# Single-residue changes in a minibinder against a YdhG-like protein

The target is a YdhG-like domain-containing protein from Pseudomonadota: MTNRTTASDADVDAFIDAVSDPVRREDARAVRALYERVSGEPARMWGSSIVGCGEYAYRASGKDQRMCSIGFSPRKAETVLYLAQDFPGKTDLLAQLGPHRTGVGCVYVKRLDKIDAGVLERLVAAAFAALQATG

The starting design is a minibinder of 66 residues: SKLRKFINQVKKIVERYEREGVVTEREIDDVEGFFLFILVPYSEDDDPLFQEAKKLFKEFIKRFKQ

In silico complex, binder last:
């Protein structure tokens, strides 16, 4: 059995409850619920600000490390969705999502009620599935 | 390559910070997401370019997030 990083659900609840903006806080609850539904795994804290589900192993500096398969972070002005994986149809799904911005590994959404929830779920599911296939 | 793109992006952010004194929360988030979710799962640990990216990432996070 290798070492793995884990966190309790209580840490996630406290982190989300501490988000001061009510829109950001409710969006974080919705994204958490979506991520748990897609992954079949409970959300955990990854570092101080990333909420994530699932995990994968990687090796850094000769050490085994763990990271969540899908993650998000509620920020001051927007929700950061770490949906970095390439998969067929990603560009088309993003085009249907509604208002957002992209970074290389991130999708930034100001309000979840302004985007298509079904498209978001398909994006998250495809991203999770893509990482599972690589190992 | 994605590794080269990451290295250049971090360097550009640091250069702008040294000129203007500002790094944004979004820039920090983007660097973190790029490294953790794109580079780490798909890079060989013994790749010299990945080792350079990892060093830059650790220095960047230490400087701007902690």
């Amino acid at each position: 059995m290798t070492n793995r990083t884990t966190a309790s659900d209580a840490d996630v609840d406290a982190f989300i409850d501490a988000v001061s903006d009510p829109v950001r806080r409710e969006d974080a609850r919705a994204v958490r619920a979506l991520y748990e539904r897609v992954s079949g795994e409970p959300a955990r804290m990854w570092g101080s600000s990333i909420v994530g589900c699932g995990e994968y192993a990687y090796r850094a500096s000769g050490k085994d490390q763990r990271m969540c398969s899908i993650g998000f972070s509620p920020r001051k002005a927007e929700t950061v969705l770490y949906l970095a994986q390439d998969f067929p149809g990603k560009t088309d799904l993003l085009a249907q999502l509604g208002p957002h911005r992209t970074g290389v590994g991130c999708v930034y959404v100001k309000r979840l009620d302004k985007i298509d929830a079904g498209v978001l779920e398909r994006l998250v599911a495809a991203a999770f599935a893509a990482l599972q296939a690589t190992g | 390559s994605k590794l080269r793109k990451f290295i250049n992006q971090v360097k550009k952010i640091v250069e702008r910070y040294e000129r203007e004194g500002v790094v944004t929360e979004r820039e920090i988030d983007d660097v973190e997401g790029f490294f953790l979710f794109i580079l780490v799962p798909y890079s060989e640990d013994d790749d010299p370019l990945f080792q350079e990216a990892k060093k830059l990432f650790k220095e960047f996070i230490k400087r701007f997030k902690q």

The site spans several strands of the target and their neighboring loops. Target Tyr56, Tyr58, Met67, Cys68, Tyr82 and Val104 offer aromatic and nonpolar surface, as does Leu131 from a helix, while target Arg75, Glu78 and Asp86 supply charge. The binder meets this surface mainly with its second helix and the loop that follows.

None of these binders has been made or assayed, and all structures and effects on binding are computed. Each design makes one change to the baseline, the best binder up to that point, and is compared with it.

(1) The change p.Tyr42Phe leaves predicted binding about the same. In the binder's loop, Tyr42 rests against target Thr134; phenylalanine, the same ring without the hydroxyl, keeps that contact and also reaches target Leu131. The added nonpolar contact brings no clear advantage, and the starting design remains the baseline.

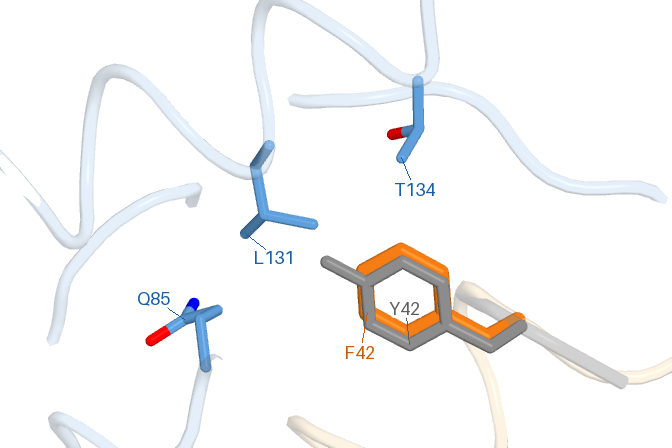
The change p.Tyr42Phe, with the old side chain in gray, the new one in orange, and target Gln85, Leu131 and Thr134 in blue. In every panel, a dashed line is a polar contact in that particular model; a bond that most other predictions lack is treated as absent in the text.

(2) With p.Gly33Tyr, predicted binding is weaker. Gly33 lies in the binder's second helix and only grazes target Tyr82. The tyrosine design cannot be placed reliably on the target, so its contacts are unknown, but a large ring probably finds no room where the helix passes so close. Glycine is retained.

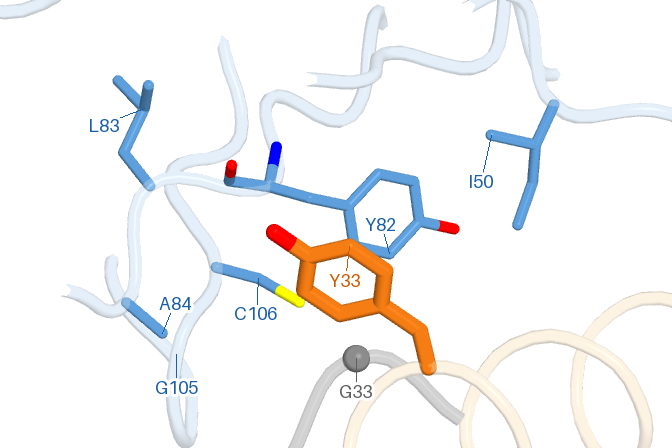
The change p.Gly33Tyr among target Ile50, Tyr82, Ala84, Gly105 and Cys106.

(3) The calculation disfavors p.Phe37Val. Binder Phe37, a turn further along that helix, nestles against target Met67, Cys68 and Tyr82, sulfur-containing and aromatic groups that suit a phenyl ring. No trustworthy model of the valine complex emerges. Valine is presumably too short to span this patch, and the baseline stands.

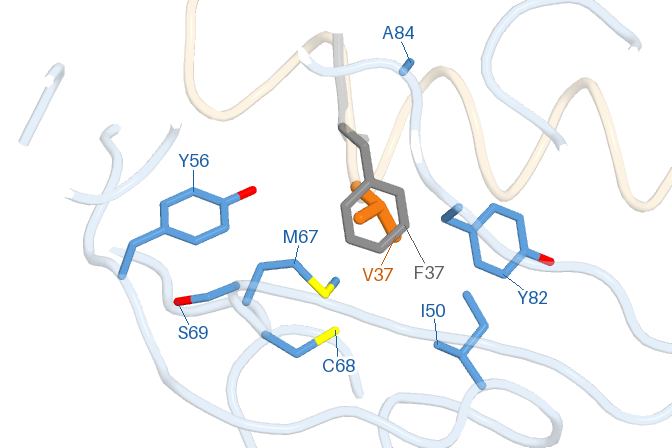
The change p.Phe37Val beside target Tyr56, Met67, Cys68 and Tyr82.

(4) The design carrying p.Gly33Val is inferior by the score and is set aside. Glycine brushes target Tyr82, whereas the valine design has no well-defined bound position. Since valine is much smaller than tyrosine, even modest bulk seems unwelcome here, perhaps because it holds the binder's helix away from the surface.

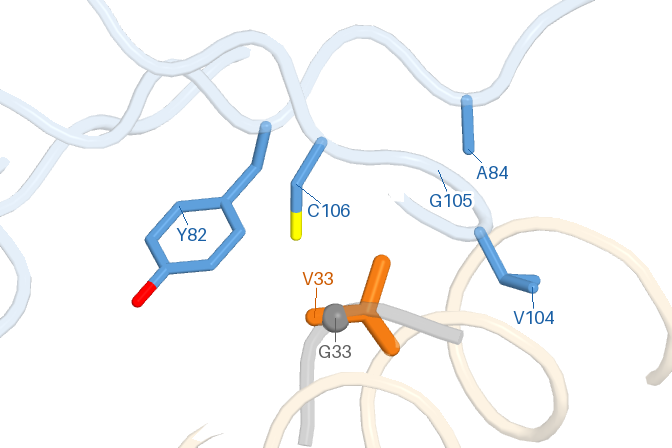
The change p.Gly33Val with target Tyr82, Ala84, Val104, Gly105 and Cys106.

(5) The calculation is indifferent to p.Asp29Met. In the binder's second helix, Asp29 touches target Arg75 and Val80 and forms a salt bridge with the arginine. Methionine gives up the charge pairing, keeps both neighbors and extends to target Tyr108. The new packing may offset the lost salt bridge. Aspartate stays in the baseline.

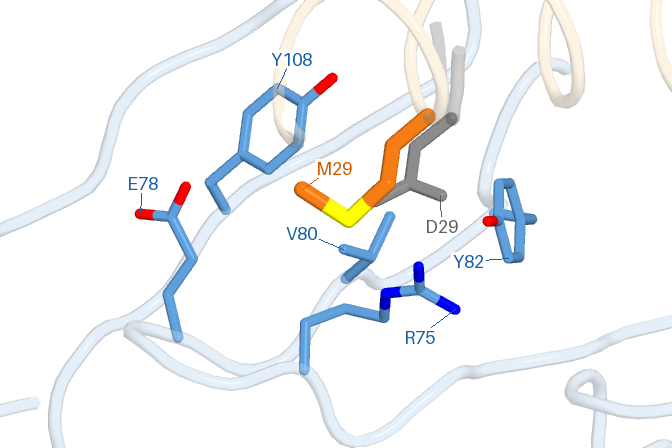
The change p.Asp29Met near target Arg75, Val80 and Tyr108.

(6) The change p.Phe37Ile is predicted to weaken binding and is not kept. What becomes of the ring's contacts with target Met67, Cys68 and Tyr82 is uncertain, because the new complex cannot be modelled with confidence. Isoleucine is strongly hydrophobic, so the result suggests that this patch also needs the reach or flat shape of the ring.

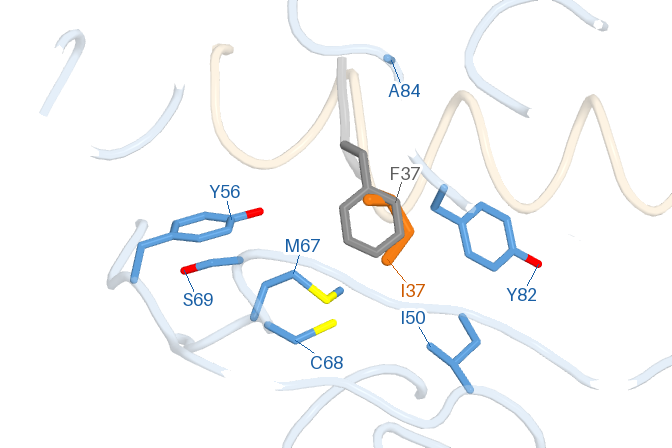
The change p.Phe37Ile with target Ile50, Met67, Cys68 and Tyr82.

(7) After p.Tyr42Ser, predicted binding is essentially unchanged, and the baseline keeps tyrosine. The binder's ring leans on target Thr134, while the small, polar serine makes no lasting contact with the target. Together with the phenylalanine result, this implies that the side chain at this loop position contributes little.

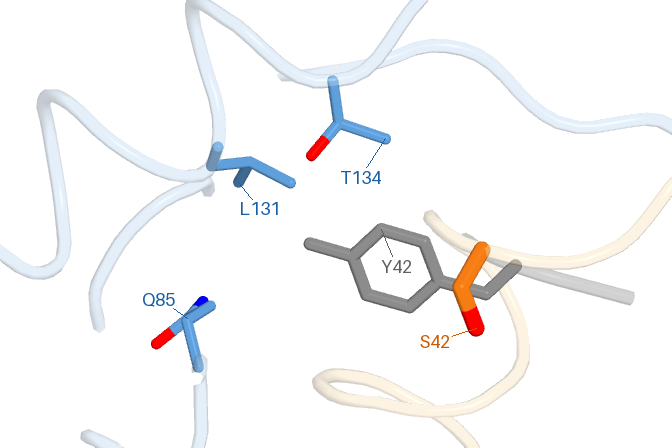
The change p.Tyr42Ser near target Gln85, Leu131 and Thr134.

(8) The change p.Val40Ala is predicted to boost binding greatly. Binder Val40, in the loop after the second helix, lies against target Tyr56 and Tyr58, and alanine reaches both with only a methyl group. Elsewhere, binder Phe35 now meets target Tyr58, binder Tyr42 meets target Leu131, and binder Lys54 meets target Ala60. The smaller residue plausibly lets the surrounding surface settle closer. This design becomes the baseline.

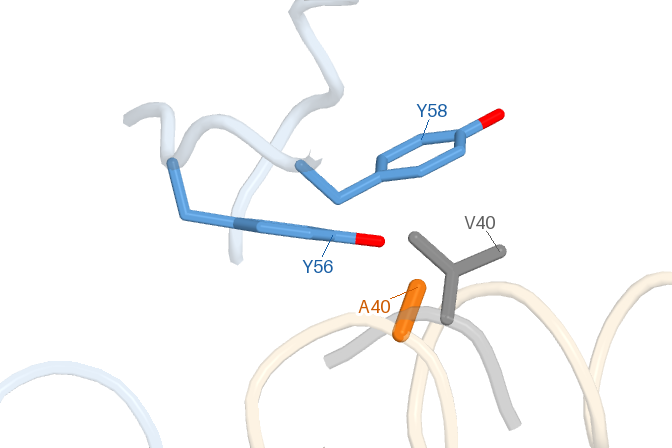
The change p.Val40Ala beside target Tyr56 and Tyr58.

(9) Predicted binding is far weaker with p.Leu36Val. Leu36, in the binder's second helix, presses against target Met67, and its backbone forms a hydrogen bond to target Tyr56. The valine design yields no dependable bound structure. Valine is shorter and branches next to the backbone, so it may both fall short of the methionine and suit the helix less well. Leucine is retained.

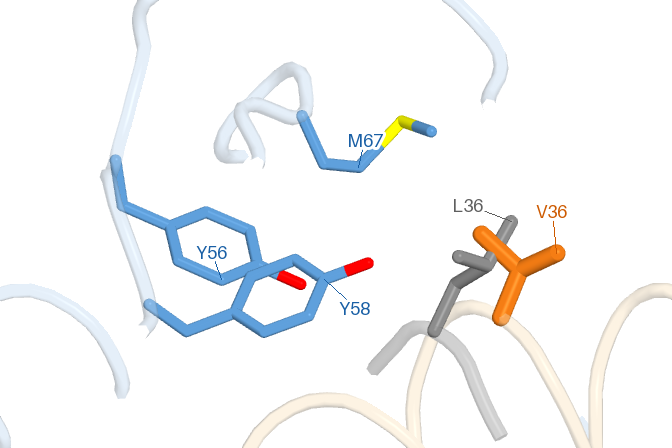
The change p.Leu36Val with target Tyr56, Tyr58 and Met67.

(10) The change p.Glu25Gln is favored by the calculation and joins Ala40 in the baseline. Early in the binder's second helix, glutamate and its neutral counterpart glutamine both lie against target Arg75. The only difference in contacts is the loss of a hydrogen bond from binder Lys65 to target Ser49, so the contacts do not explain the gain.

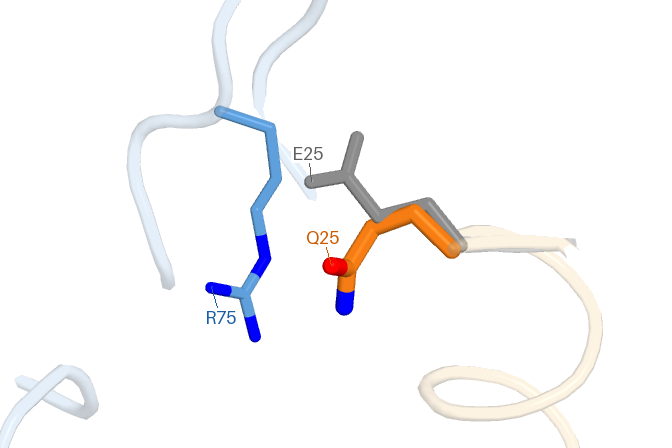
The change p.Glu25Gln beside target Arg75.

(11) Predicted binding is stronger with p.Lys54Thr. In the binder's third helix, Lys54 hydrogen-bonds to the backbone of target Arg59 and rests on target Ala60; threonine only skims target Ala60 and Ser61. Binder Asp45, however, now contacts target Ala60 and hydrogen-bonds to the backbone of target Ser61 and Gly62. Removing the long lysine may let the aspartate engage this loop, apparently outweighing lost contacts of binder Leu36 with target Tyr58 and binder Ala40 with target Tyr56. Threonine is carried forward.

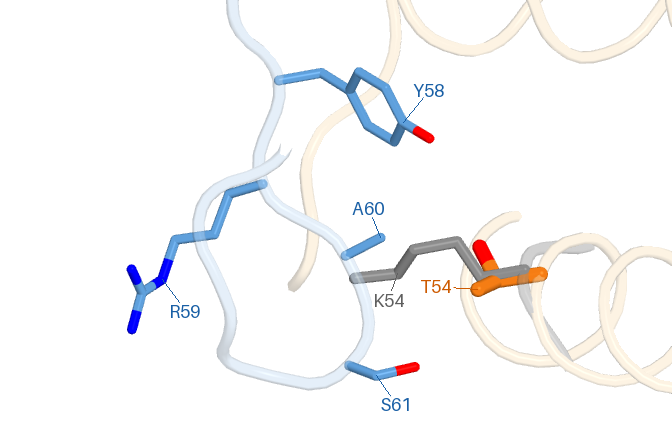
The change p.Lys54Thr alongside target Tyr58, Arg59, Ala60 and Ser61.

(12) The design with p.Phe34Arg is level with the baseline by the score and is not adopted. Either side chain lies against target Val104 from the second helix, arginine presumably using its nonpolar stem. Binder Asp30 shifts from target Tyr108 to Gly103 and Val104, and binder Asp29 also leaves that tyrosine. Binder Lys2 loses its salt bridge with target Asp86, while binder Arg26 nears the like-charged target Lys110. These rearrangements appear to have little net effect.

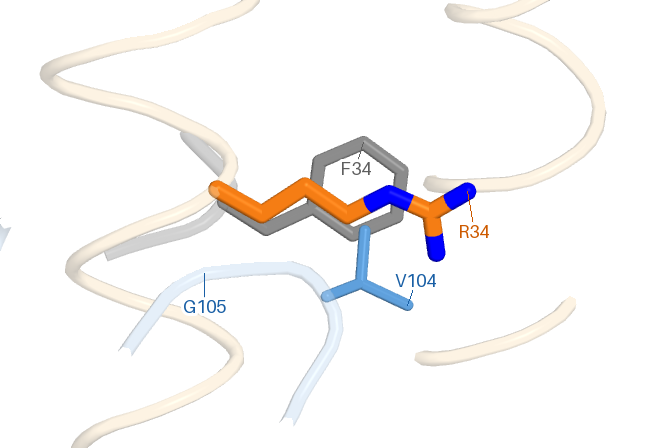
The change p.Phe34Arg beside target Val104 and Gly105.

(13) The change p.Ile38Gly is predicted to strengthen binding. Late in the binder's second helix, Ile38 contacts target Ala84, Gln85, Val104 and Gly105, whereas glycine only lightly meets Gln85 and Val104. Hydrogen bonds appear between binder Asp29 and target Tyr82, and between the backbones of binder Phe34 and target Val104. Binder Leu36 regains target Tyr58, though binder Tyr42 leaves target Thr134. Despite its many contacts, isoleucine may have propped the helix away from the site. Glycine enters the baseline.

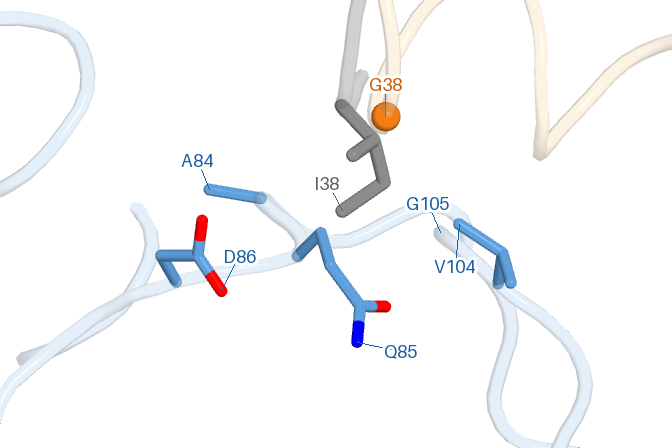
The change p.Ile38Gly among target Ala84, Gln85, Asp86, Val104 and Gly105.

(14) The calculation strongly disfavors p.Gly33Leu. In the current baseline, binder Gly33 sits in glancing contact with target Tyr82, Val104, Gly105 and Cys106. With leucine, the binder's placement becomes uncertain. As with tyrosine and valine, the likely cause is a side chain too large for the gap, and glycine stays.

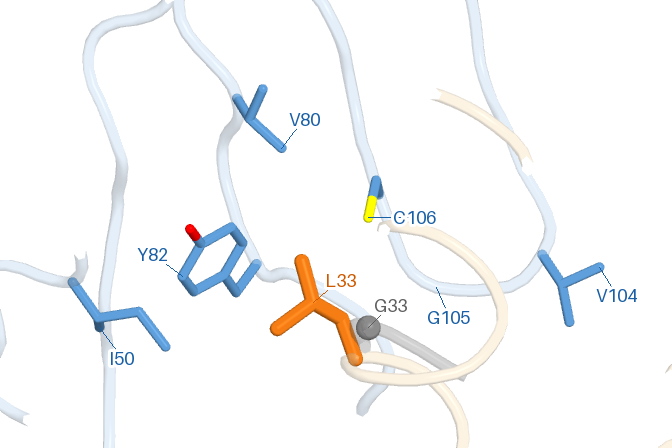
The change p.Gly33Leu with target Tyr82, Val104, Gly105 and Cys106.

(15) The change p.Glu32Ala has no appreciable effect on predicted binding. Glu32, in the binder's second helix, leans on target Ile50; alanine has no persistent partner, and the bond from binder Lys65 to target Ser49, present again in the baseline, disappears. A charged side chain against a nonpolar one probably contributes little. The baseline is unchanged.

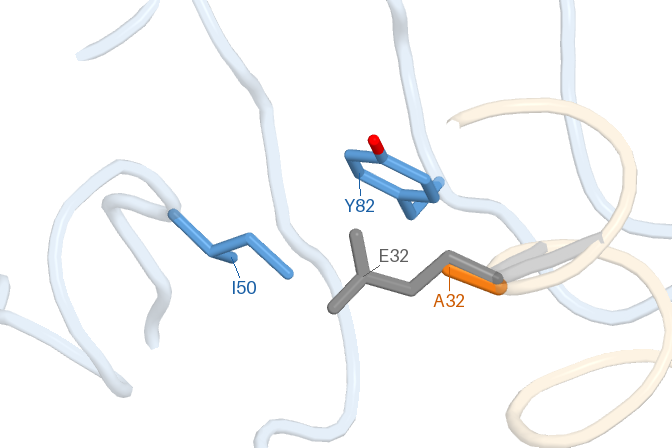
The change p.Glu32Ala near target Ile50 and Tyr82.

(16) With p.Phe34Tyr, the design is neither superior nor inferior by the score. Both rings rest on target Val104, and both residues share a backbone hydrogen bond with it. The added hydroxyl finds no partner on the target, which is consistent with the neutral outcome. Phenylalanine is kept.

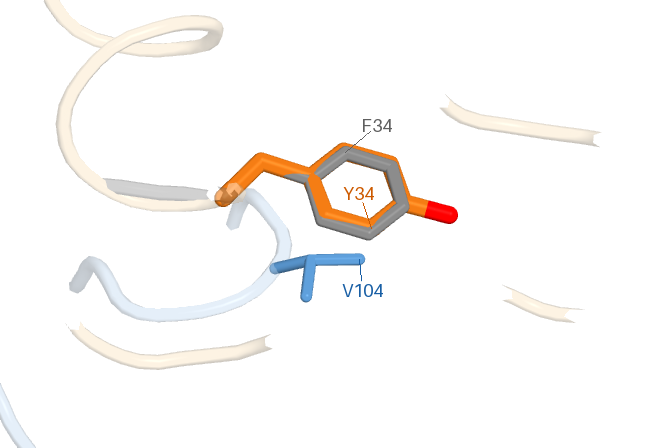
The change p.Phe34Tyr beside target Val104.

(17) Made on the current baseline, p.Phe37Ile is again predicted to diminish binding. Binder Phe37 now contacts target Met67, Cys68, Tyr82, Leu83, Gly105 and Leu131, with a backbone hydrogen bond to target Gln85. Isoleucine touches only target Ala84, Gln85 and Leu131. Binder Asp29 and Asp30 lose contacts with target Tyr108, the latter engaging target Gly103 and Val104, and binder Phe34 loses its backbone bond. The branched side chain seems unable to fill the ring's place, unsettling its neighbors, and is not adopted.

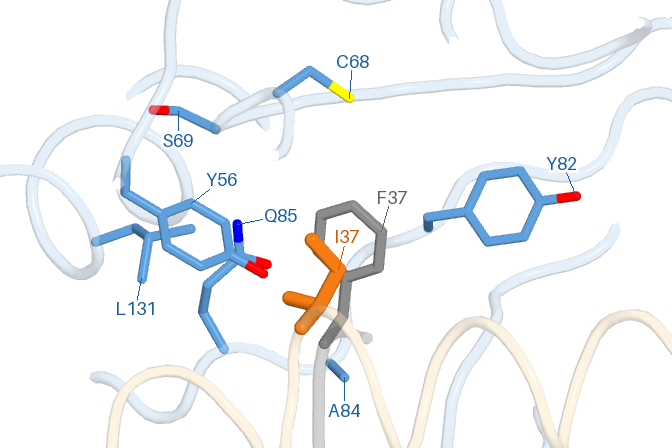
The change p.Phe37Ile among target Cys68, Tyr82, Ala84, Gln85 and Leu131.

The best design overall is design 13, which combines p.Glu25Gln, p.Ile38Gly, p.Val40Ala and p.Lys54Thr. Its interface is modelled with confidence, and its predicted binding is far stronger than that of the start.

Its sequence is: SKLRKFINQVKKIVERYEREGVVTQREIDDVEGFFLFGLAPYSEDDDPLFQEATKLFKEFIKRFKQ

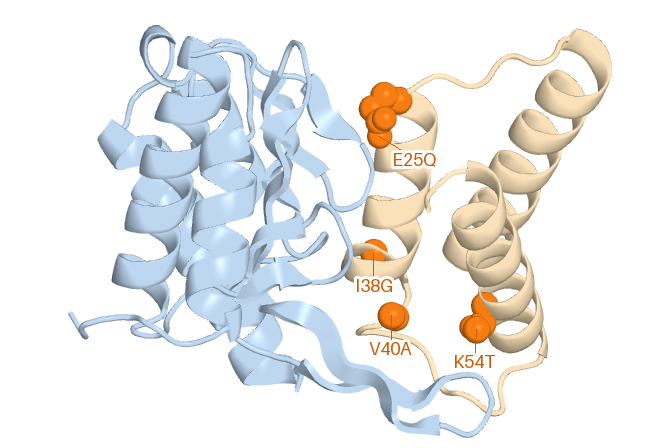
The final complex, with the target in pale blue, the binder in pale orange, and side chains that differ from the start as orange spheres.

The predictions favor a binder whose second helix lies close against this target, anchored by Leu36 and Phe37. The leucine meets target Tyr58 and Met67, and the aromatic ring occupies the patch around target Met67, Cys68 and Tyr82. Shorter side chains that branch near the backbone are best avoided here: valine is disfavored at both positions, and isoleucine at 37.

Around these anchors, the calculation prefers small residues in the binder: glycine at 33, where every larger residue tried is disfavored, glycine over isoleucine at 38, and alanine over valine at 40, the change with the largest predicted gain. Threonine is likewise preferred to lysine at 54, with binder Asp45 then bonding to the target's loop backbone. In the favored changes, less bulk appears to let other residues make better contact. Glutamine is preferred to glutamate at 25, for reasons that remain unclear.

Binder positions 29, 32, 34 and 42 tolerate the replacements tried. The final model also has salt bridges from binder Lys2, Arg26 and Asp29 to target Asp86, Glu78 and Arg75, respectively, although methionine can replace Asp29 at no evident cost. Above all, the predictions favor keeping the two hydrophobic anchors full-sized and avoiding bulk at binder positions 33, 38 and 40.